# Shaping a minibinder against a PilZ domain protein

One arginine stood out on the target, a PilZ domain-containing protein from Gammaproteobacteria. In the starting model of the complex, it projected from a helix to meet aromatic, aliphatic and acidic side chains of a 65-residue minibinder. All structures and binding effects described here were predicted by computation, not measured in a laboratory.

Target sequence: MSIDQERRDFFRIEDEVTMQLTPQSAPVGNDTSPVDQLDSSLPEEFIILNQLRKLDNDSVQLMRSIQDKHRDIAQYFKTQNDKFELLSRYIANQLKDNFKLHQVNISGSGLKFHDSKDYPVNSNWHLKLLLYPDCYGFYCQTKVIQCEPKDKGFDVTLEFTNINTHDQDELVKHITRLQSQKLRKERLGH

Starting binder sequence: MSDDYNLSDYEYEPLPDGRFEVGAFLRKGDDRLQYVQIEIPATSDDPDELVDIALDLARERLRNQ

Predicted structure:
């Protein structure tokens, strides 16, 4: 069973993220071995944060089921999960110190940003991305689909080329939360 | 229910006017992730009871669309 790869409907929103782009090496098309290089090129903290989020998401429905039958047990696990969230934020802040914040326009399928550097259209780049405040990090391959001169630099548009369903869901959740927060602020006059 | 909407994530907030708001991310099988926002009266001091009520309403809304 395959997901419909031809079209995905994703909202776009302005955000401030930590990101790093590195050129994809040796895109020969015959034998690249990019998976091994992907894992070895990521900081261990980044990988751990990603895996912790996946485990949390896999257990959300189970936690509600425990709540229905065993409230005291569910409360105990919630406290333990809160401890892990505190540690995860500490780890993510250490990564934030090593990477630069960027203003971006982001969706579940791609990302736009401004940079002083020219990115050739159709070039491929490895993206490391860290989202706030949940400190969710992921890694994917991207392709430059547009690079337009603007002001003293370039407006660059990336398309995610190998994002998995878990990472795409987390990105959509993040964007939805930002949109909901914006609408709530408008309703309350903040 | 293997054919029901599974909860992927949720959040909640009490509102100033005495309502309780829940945003829920739900998925049925391999379908795309869906978001439902439910507002209910804050009839309990226990937010977990209110969340359960709102999640049931969210699933019902998706089943009937």
């Amino acid at each position: 069973m395959s997901i419909d790869q031809e079209r995905r409907d994703f909202f776009r929103i302005e955000d401030e993220v930590t990101m790093q782009l590195t050129p994809q090496s040796a895109p020969v098309g015959n034998d690249t071995s990019p998976v091994d290089q992907l894992d070895s090129s990521l900081p261990e903290e980044f990988i751990i944060l990603n895996q912790l989020r996946k485990l949390d998401n896999d257990s959300v429905q189970l936690m509600r089921s425990i709540q229905d039958k065993h409230r005291d047990i569910a409360q105990y696990f919630k406290t333990q999960n809160d401890k892990f969230e505190l540690l995860s934020r500490y780890i993510a802040n250490q990564l934030k110190d090593n990477f630069k914040l960027h203003q971006v326009n982001i969706s579940g399928s791609g990302l736009k940003f401004h940079d002083s550097k020219d990115y050739p259209v159709n070039s491929n780049w490895h993206l490391k991305l860290l989202l706030y405040p949940d400190c969710y990090g992921f890694y994917c391959q991207t392709k430059v689909i547009q690079c337009e001169p603007k002001d003293k630099g370039f407006d660059v548009t990336l398309e995610f080329t190998n994002i998995n369903t878990h990472d795409q869901d987390e990105l959509v959740k993040h964007i939805t939360r930002l949109q909901s927060q914006k609408l709530r602020k408008e309703r309350l006059g903040h | 229910m293997s054919d029901d909407y599974n909860l992927s994530d949720y959040e909640y907030e009490p509102l100033p006017d005495g309502r309780f708001e829940v945003g829920a991310f739900l998925r049925k099988g391999d379908d795309r992730l869906q978001y439902v926002q439910i507002e209910i009266p804050a009839t309990s001091d226990d937010p977990d009871e209110l969340v359960d009520i709102a999640l049931d309403l969210a699933r019902e809304r998706l089943r009937n669309q």

That arginine was R64, and it faced the binder's helix and first strand. The binder's strands also lay against a helical stretch of the target running from D169 to R187, rich in basic residues. Each mutant was built on the best design so far, called the current lead, and compared with it. Mutations always refer to the binder.

## 1. Y35A and Q37I

This pair of mutations in the third strand was predicted to be beneficial. Like the tyrosine before it, A35 rested against target T176. Q37 had made no steady contact, whereas I37 packed against target T176, Q179, S180 and L183, a largely uncharged patch suited to a hydrophobic side chain.

The binder also shifted. Its E21 gained a hydrogen bond to target S180, its R32 reached target F10 and its D9 formed a salt bridge with target K173, while its L7 and S8 lost contacts. The new packing was a plausible source of the gain, though neither mutation was tested alone. This mutant became the current lead.

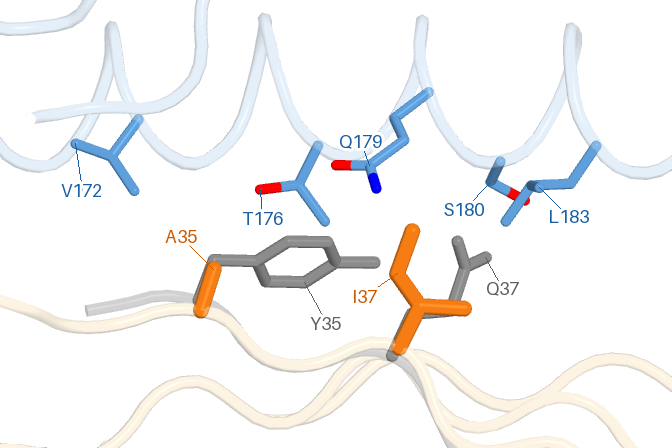
Y35A and Q37I near target T176, Q179, S180 and L183, with the old binder laid onto the new pose, old side chains in gray, new ones in orange and target residues in blue. Only one of the repeated predictions is pictured each time, with dashes for its possible hydrogen bonds; the description keeps to bonds found in a majority of the models.

## 2. F25P and L33N

The predicted effect of F25P, in the second strand, with L33N, in a loop, was strongly negative. F25 had lain against target K173 and T176, and L33 against target D169, but the mutant could not be placed reliably. Proline removes an aromatic surface and a backbone hydrogen-bond donor, while asparagine makes a greasy position polar. Either could have been responsible.

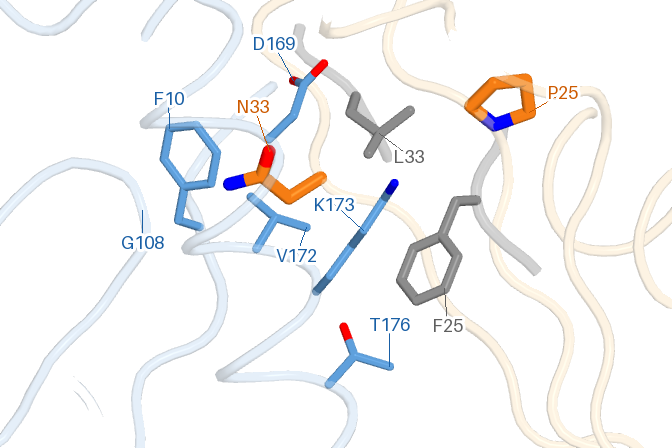
F25P and L33N, laid onto the earlier pose, near target D169, V172, K173 and T176.

## 3. V51I

V51I, in the binder's helix, was predicted to be advantageous. Neither side chain touched the target steadily, so the contacts did not explain the gain. The extra methyl group may have improved packing within the binder. The current lead now carried I51 alongside A35 and I37.

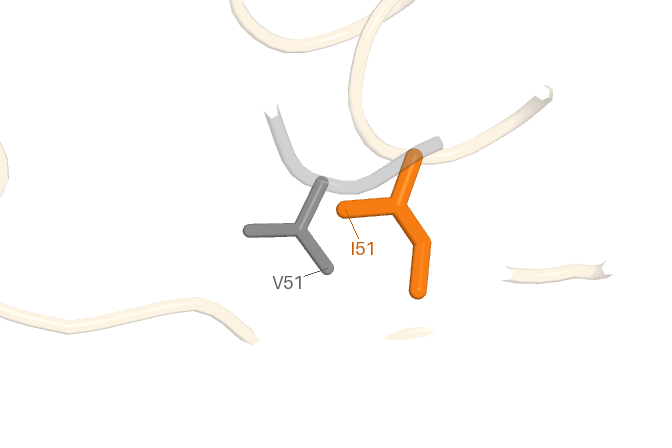
V51I, with no target residue close enough to be drawn.

## 4. D9E and E11S

Together, these first-strand mutations were predicted to be highly deleterious. Binder D9 had formed salt bridges with target R64 and K173, and the longer glutamate kept only the one to K173. Serine lost the bridge from E11 to target R177. Elsewhere, binder L15 left target R184, and binder D48 came near the like-charged target D68. Both the charge and the reach of these acids probably mattered on so basic a surface.

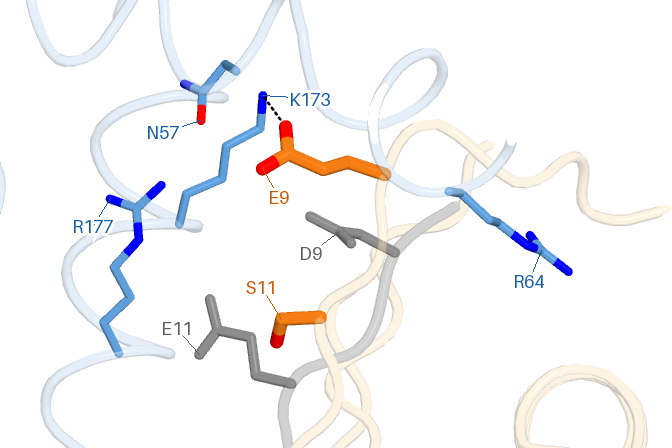
D9E and E11S near target N57, R64, K173 and R177.

## 5. R27Y and I37S

R27Y, in the second strand, with I37S, in the third, was predicted to be severely damaging. No dependable binding arrangement emerged. Tyrosine could not replace the salt bridge from R27 to target D169, and serine offered little to the patch that I37 had covered. The two likely losses could not be separated.

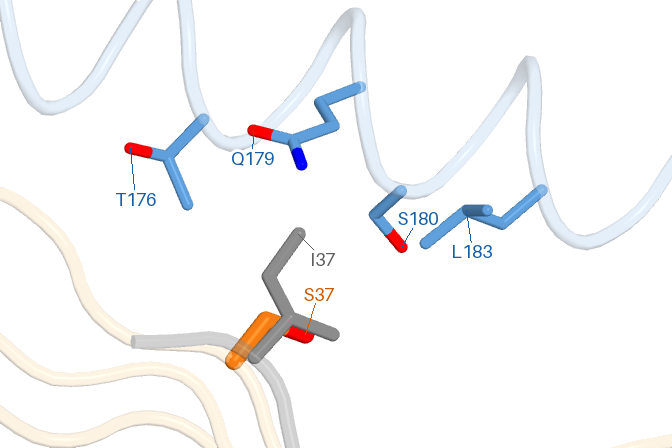
I37S, laid onto the earlier pose, near target T176, Q179, S180 and L183.

## 6. I37V

On its own, I37V had a negative predicted effect. Isoleucine had spanned target T176, Q179, S180 and L183, whereas valine only grazed T176. Both are hydrophobic and beta-branched, and they differ by a single carbon, which suggested that the patch required reach as well as nonpolar character.

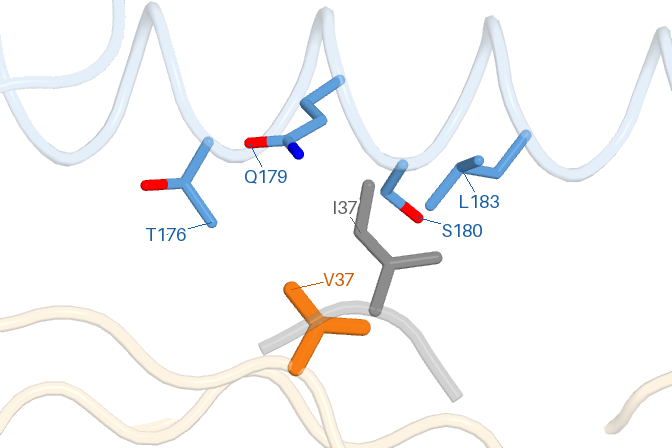
I37V near target T176, Q179, S180 and L183.

## 7. R27E and R32V

Replacing both arginines was predicted to be highly deleterious, and left the binder's position uncertain. R27E put a negative charge where a positive one had paired with target D169, inviting repulsion. R32V shortened a loop side chain that had lain against target D9 and F10, themselves in a loop. Either change might have loosened this edge of the interface.

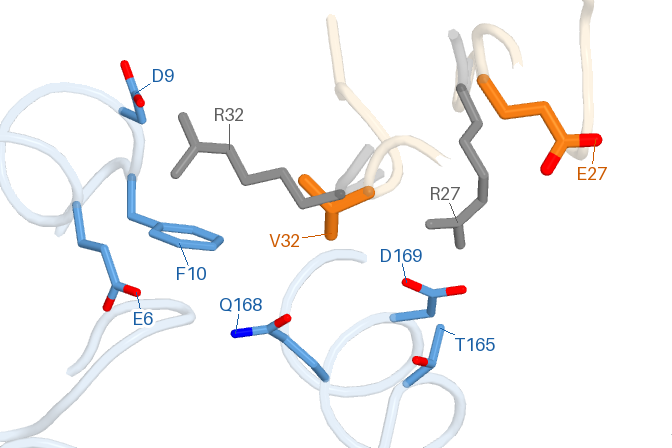
R27E and R32V, laid onto the earlier pose, near target D9, F10, Q168 and D169.

## 8. E13I and L33F

For E13I, in the first strand, with L33F, in the loop, the predicted effect was strongly negative. The model gave no trustworthy complex. E13 had packed against target R184 and formed a salt bridge with it, which isoleucine cannot do. Phenylalanine stayed hydrophobic, but its rigid ring may have fitted poorly where leucine met target D169.

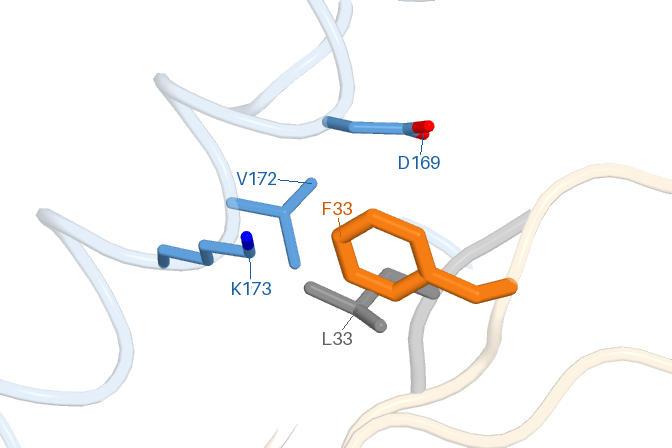
L33F near target D169, V172 and K173.

## 9. E13D and F25S

E13D with the second-strand mutation F25S was predicted to be very damaging, again without a reliable placement. Aspartate kept the charge that had paired with target R184, but on a shorter arm. Serine removed the ring that had covered target K173 and T176. Retaining the acid was thus not enough in this pair, although the loss of F25 alone might have explained the result.

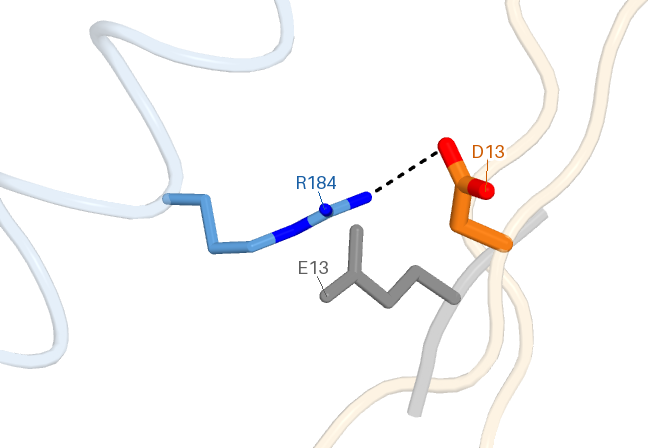
E13D beside target R184.

## 10. D17A and L33R

These two loop mutations were predicted to be strongly deleterious. D17A removed a salt bridge to target R187. Arginine at 33 might in principle have paired with target D169, but it would also have brought positive charge near target K173. With no settled model of the complex, neither possibility could be checked.

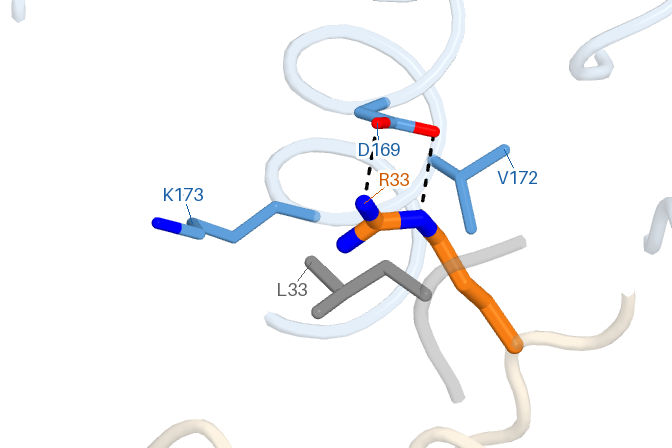
L33R near target D169, V172 and K173.

## 11. E21D and R32K

Although both preserved charge, E21D and R32K together had a large negative predicted effect. In the second strand, E21 had hydrogen-bonded to target S180 and formed a salt bridge with target R184, whereas D21 paired with target R187 instead. K32 lay against target Q168 rather than D9 and F10, and the whole binder shifted. Side-chain length and shape appeared to matter beyond charge alone.

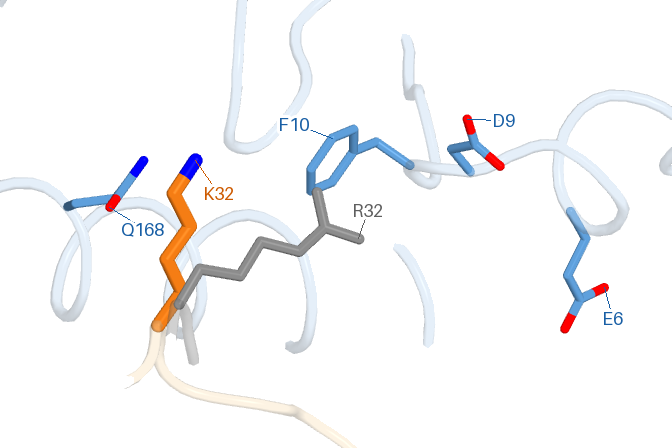
R32K near target E6, D9, F10 and Q168.

## 12. L15I and R32I

This double isoleucine mutant was predicted to be severely damaging. L15, in the first strand, had rested on target R184, and R32 on target D9 and F10, but the mutant found no convincing position. Both mutations introduced branching next to the backbone, and R32I also gave up length and charge. This comparison could not apportion the loss.

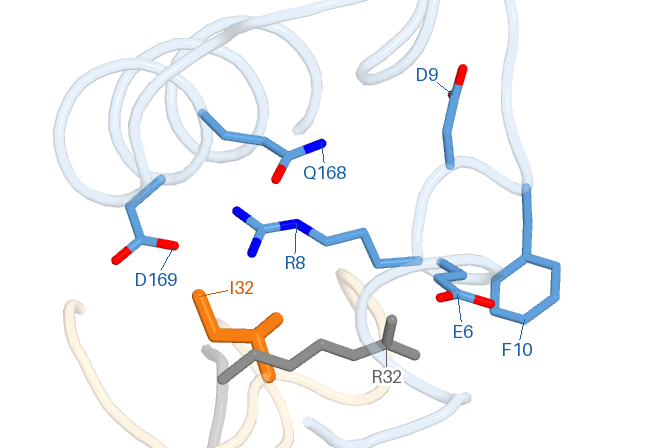
R32I near target R8, D9, F10 and D169.

## 13. A35N and I37N

Two asparagines in the third strand were predicted to be highly deleterious. N35 still touched target T176, but N37 kept none of the isoleucine's steady contacts. The binder moved, and its L15 and E21 lost their respective packing on target R184 and hydrogen bond to target S180. As with valine and serine, the result was consistent with position 37 needing ample nonpolar surface.

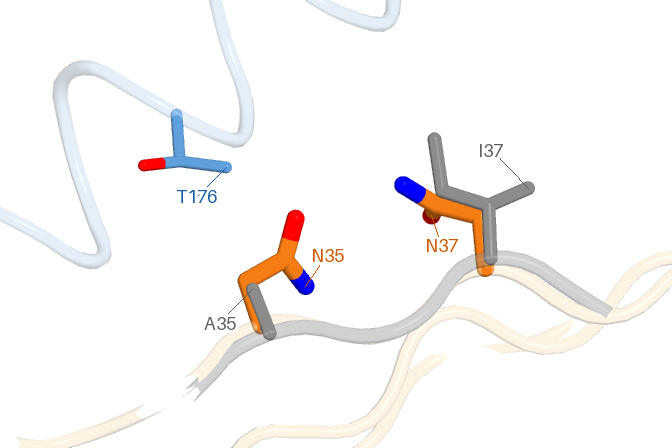
A35N and I37N near target T176, with the old binder laid onto the new pose.

## 14. R27I and A35Y

The predicted effect of R27I with A35Y was sharply negative, and the binding arrangement became uncertain. Isoleucine removed the salt bridge to target D169, while tyrosine restored bulk beside target T176. The starting design had accommodated Y35, so any crowding would presumably have depended on the shifted interface. Every replacement of R27 had fared badly, though always with a second mutation present.

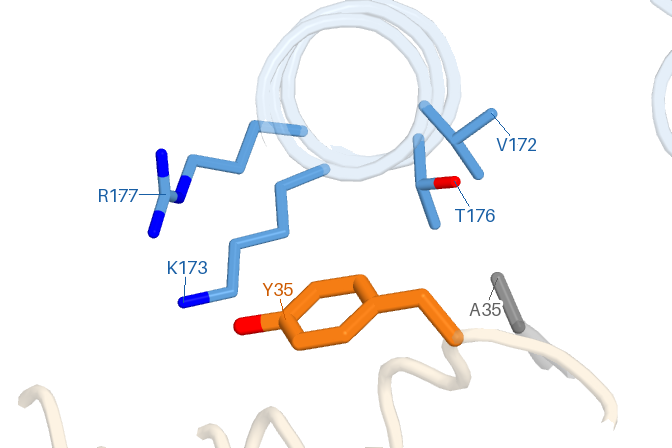
A35Y near target V172, K173, T176 and R177.

## 15. R32I

R32I alone was predicted to be highly damaging. The arginine had lain against target D9 and F10, and with isoleucine the binder could no longer be positioned with confidence. This mutation was therefore sufficient to account for the result of mutant 12, leaving the effect of L15I unknown. A short, branched side chain probably either missed the target loop or distorted the binder's own.

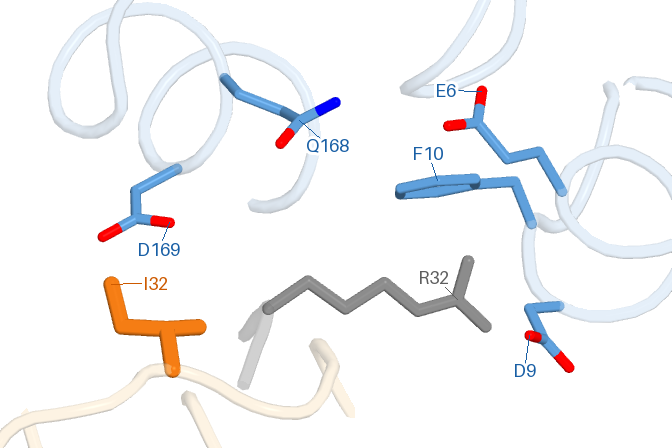
R32I, laid onto the earlier pose, near target D9, F10, Q168 and D169.

## 16. L15Q and R32E

L15Q with R32E was predicted to be deleterious, though less so than the other mutants at position 32. Q15 kept the packing on target R184 and added a hydrogen bond to it. E32 still touched target F10 but lost target D9, whose charge it shared. Since this pair fared better than the one containing lysine, positive charge was unlikely to be the whole explanation at 32. Staying against F10 may also have counted.

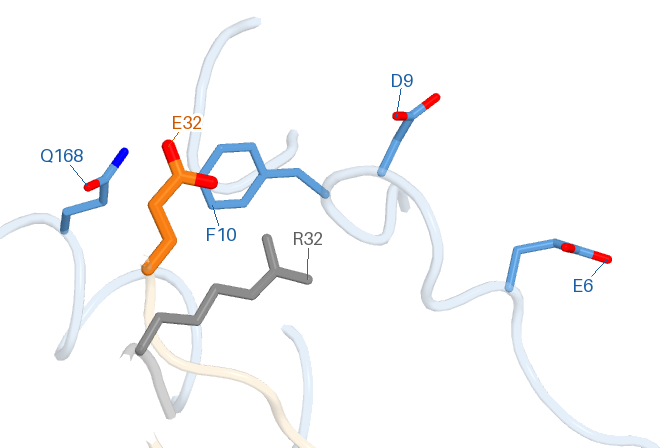
R32E near target E6, D9, F10 and Q168.

## 17. D31G and D48N

D31G, in a loop, with D48N, in the helix, was predicted to be beneficial. Position 31 had no steady target contact before or after. D48 had also lacked one in the current lead, but N48 packed against target R64 and Q67 and hydrogen-bonded to the backbone of R64 and to D68. Binder Y10, D45 and P47 gained contacts with target V60, R71 and Q67, respectively.

An amide can donate hydrogen bonds and avoids repelling an acid, which plausibly let the helix settle closer. A contribution from the flexible glycine could not be excluded. Both mutations were carried into the current lead.

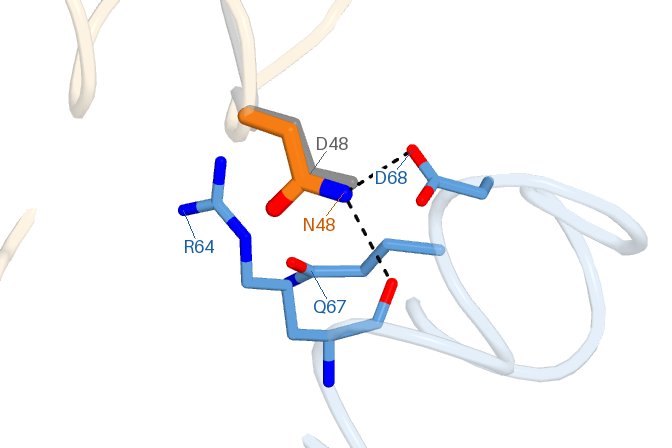
D48N near target R64, Q67 and D68, with the old binder laid onto the new pose.

## 18. I51F

The helix mutation I51F was predicted to be strongly deleterious. I51 had by now just brushed target R64, and phenylalanine packed against it. However, binder Y12 lost target K78, L15 lost target R184, and R32 lost a hydrogen bond to the backbone of target D9. The larger ring may have disturbed the binder's core or its seating, buying a local contact at the cost of distant ones.

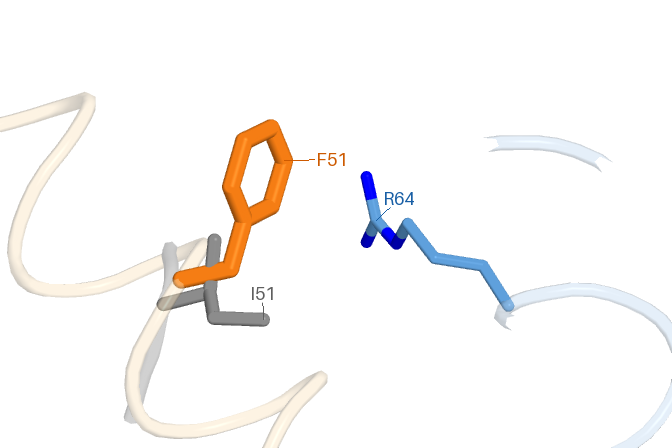
I51F beside target R64.

## What the target wants from a binder

Mutant 17 was the best design overall, combining D31G, Y35A, Q37I, D48N and V51I. It was predicted to be far better than the starting design, and its interface was modelled with confidence.

Final binder sequence: MSDDYNLSDYEYEPLPDGRFEVGAFLRKGDGRLQAVIIEIPATSDDPNELIDIALDLARERLRNQ

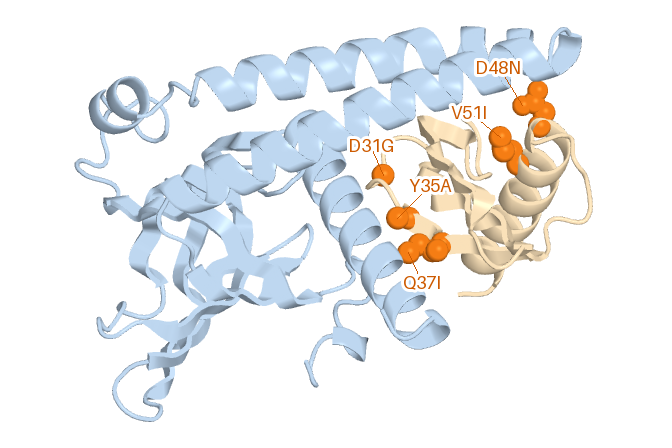
The final complex, with the target in pale blue, the binder in pale orange and side chains that differ from the start as orange spheres.

The predictions favored a hydrophobic center on the binder's strands, with I37 covering target T176, Q179, S180 and L183, a small A35 beside it, and F25 and L33 against target K173 and its neighbors. Around it, they favored matched charges: binder D9 for target K173, E11 for R177, E13 and E21 for R184, and D17 for R187. The target's acids were met by arginines, with R27 at D169 and R32 at D9 and F10. On the binder's helix, the preferred residues were a neutral amide at 48, facing target R64, Q67 and D68, and isoleucine at 51.

Single mutations supported the choices at 32, 37 and 51, while the others rested on paired mutations and modelled contacts. The predictions argued against shorter or polar residues at 37, replacing R32, and a bulky ring at 51. More tentatively, they disfavored removing the salt bridges, altering the length of their side chains, or giving up F25 and L33.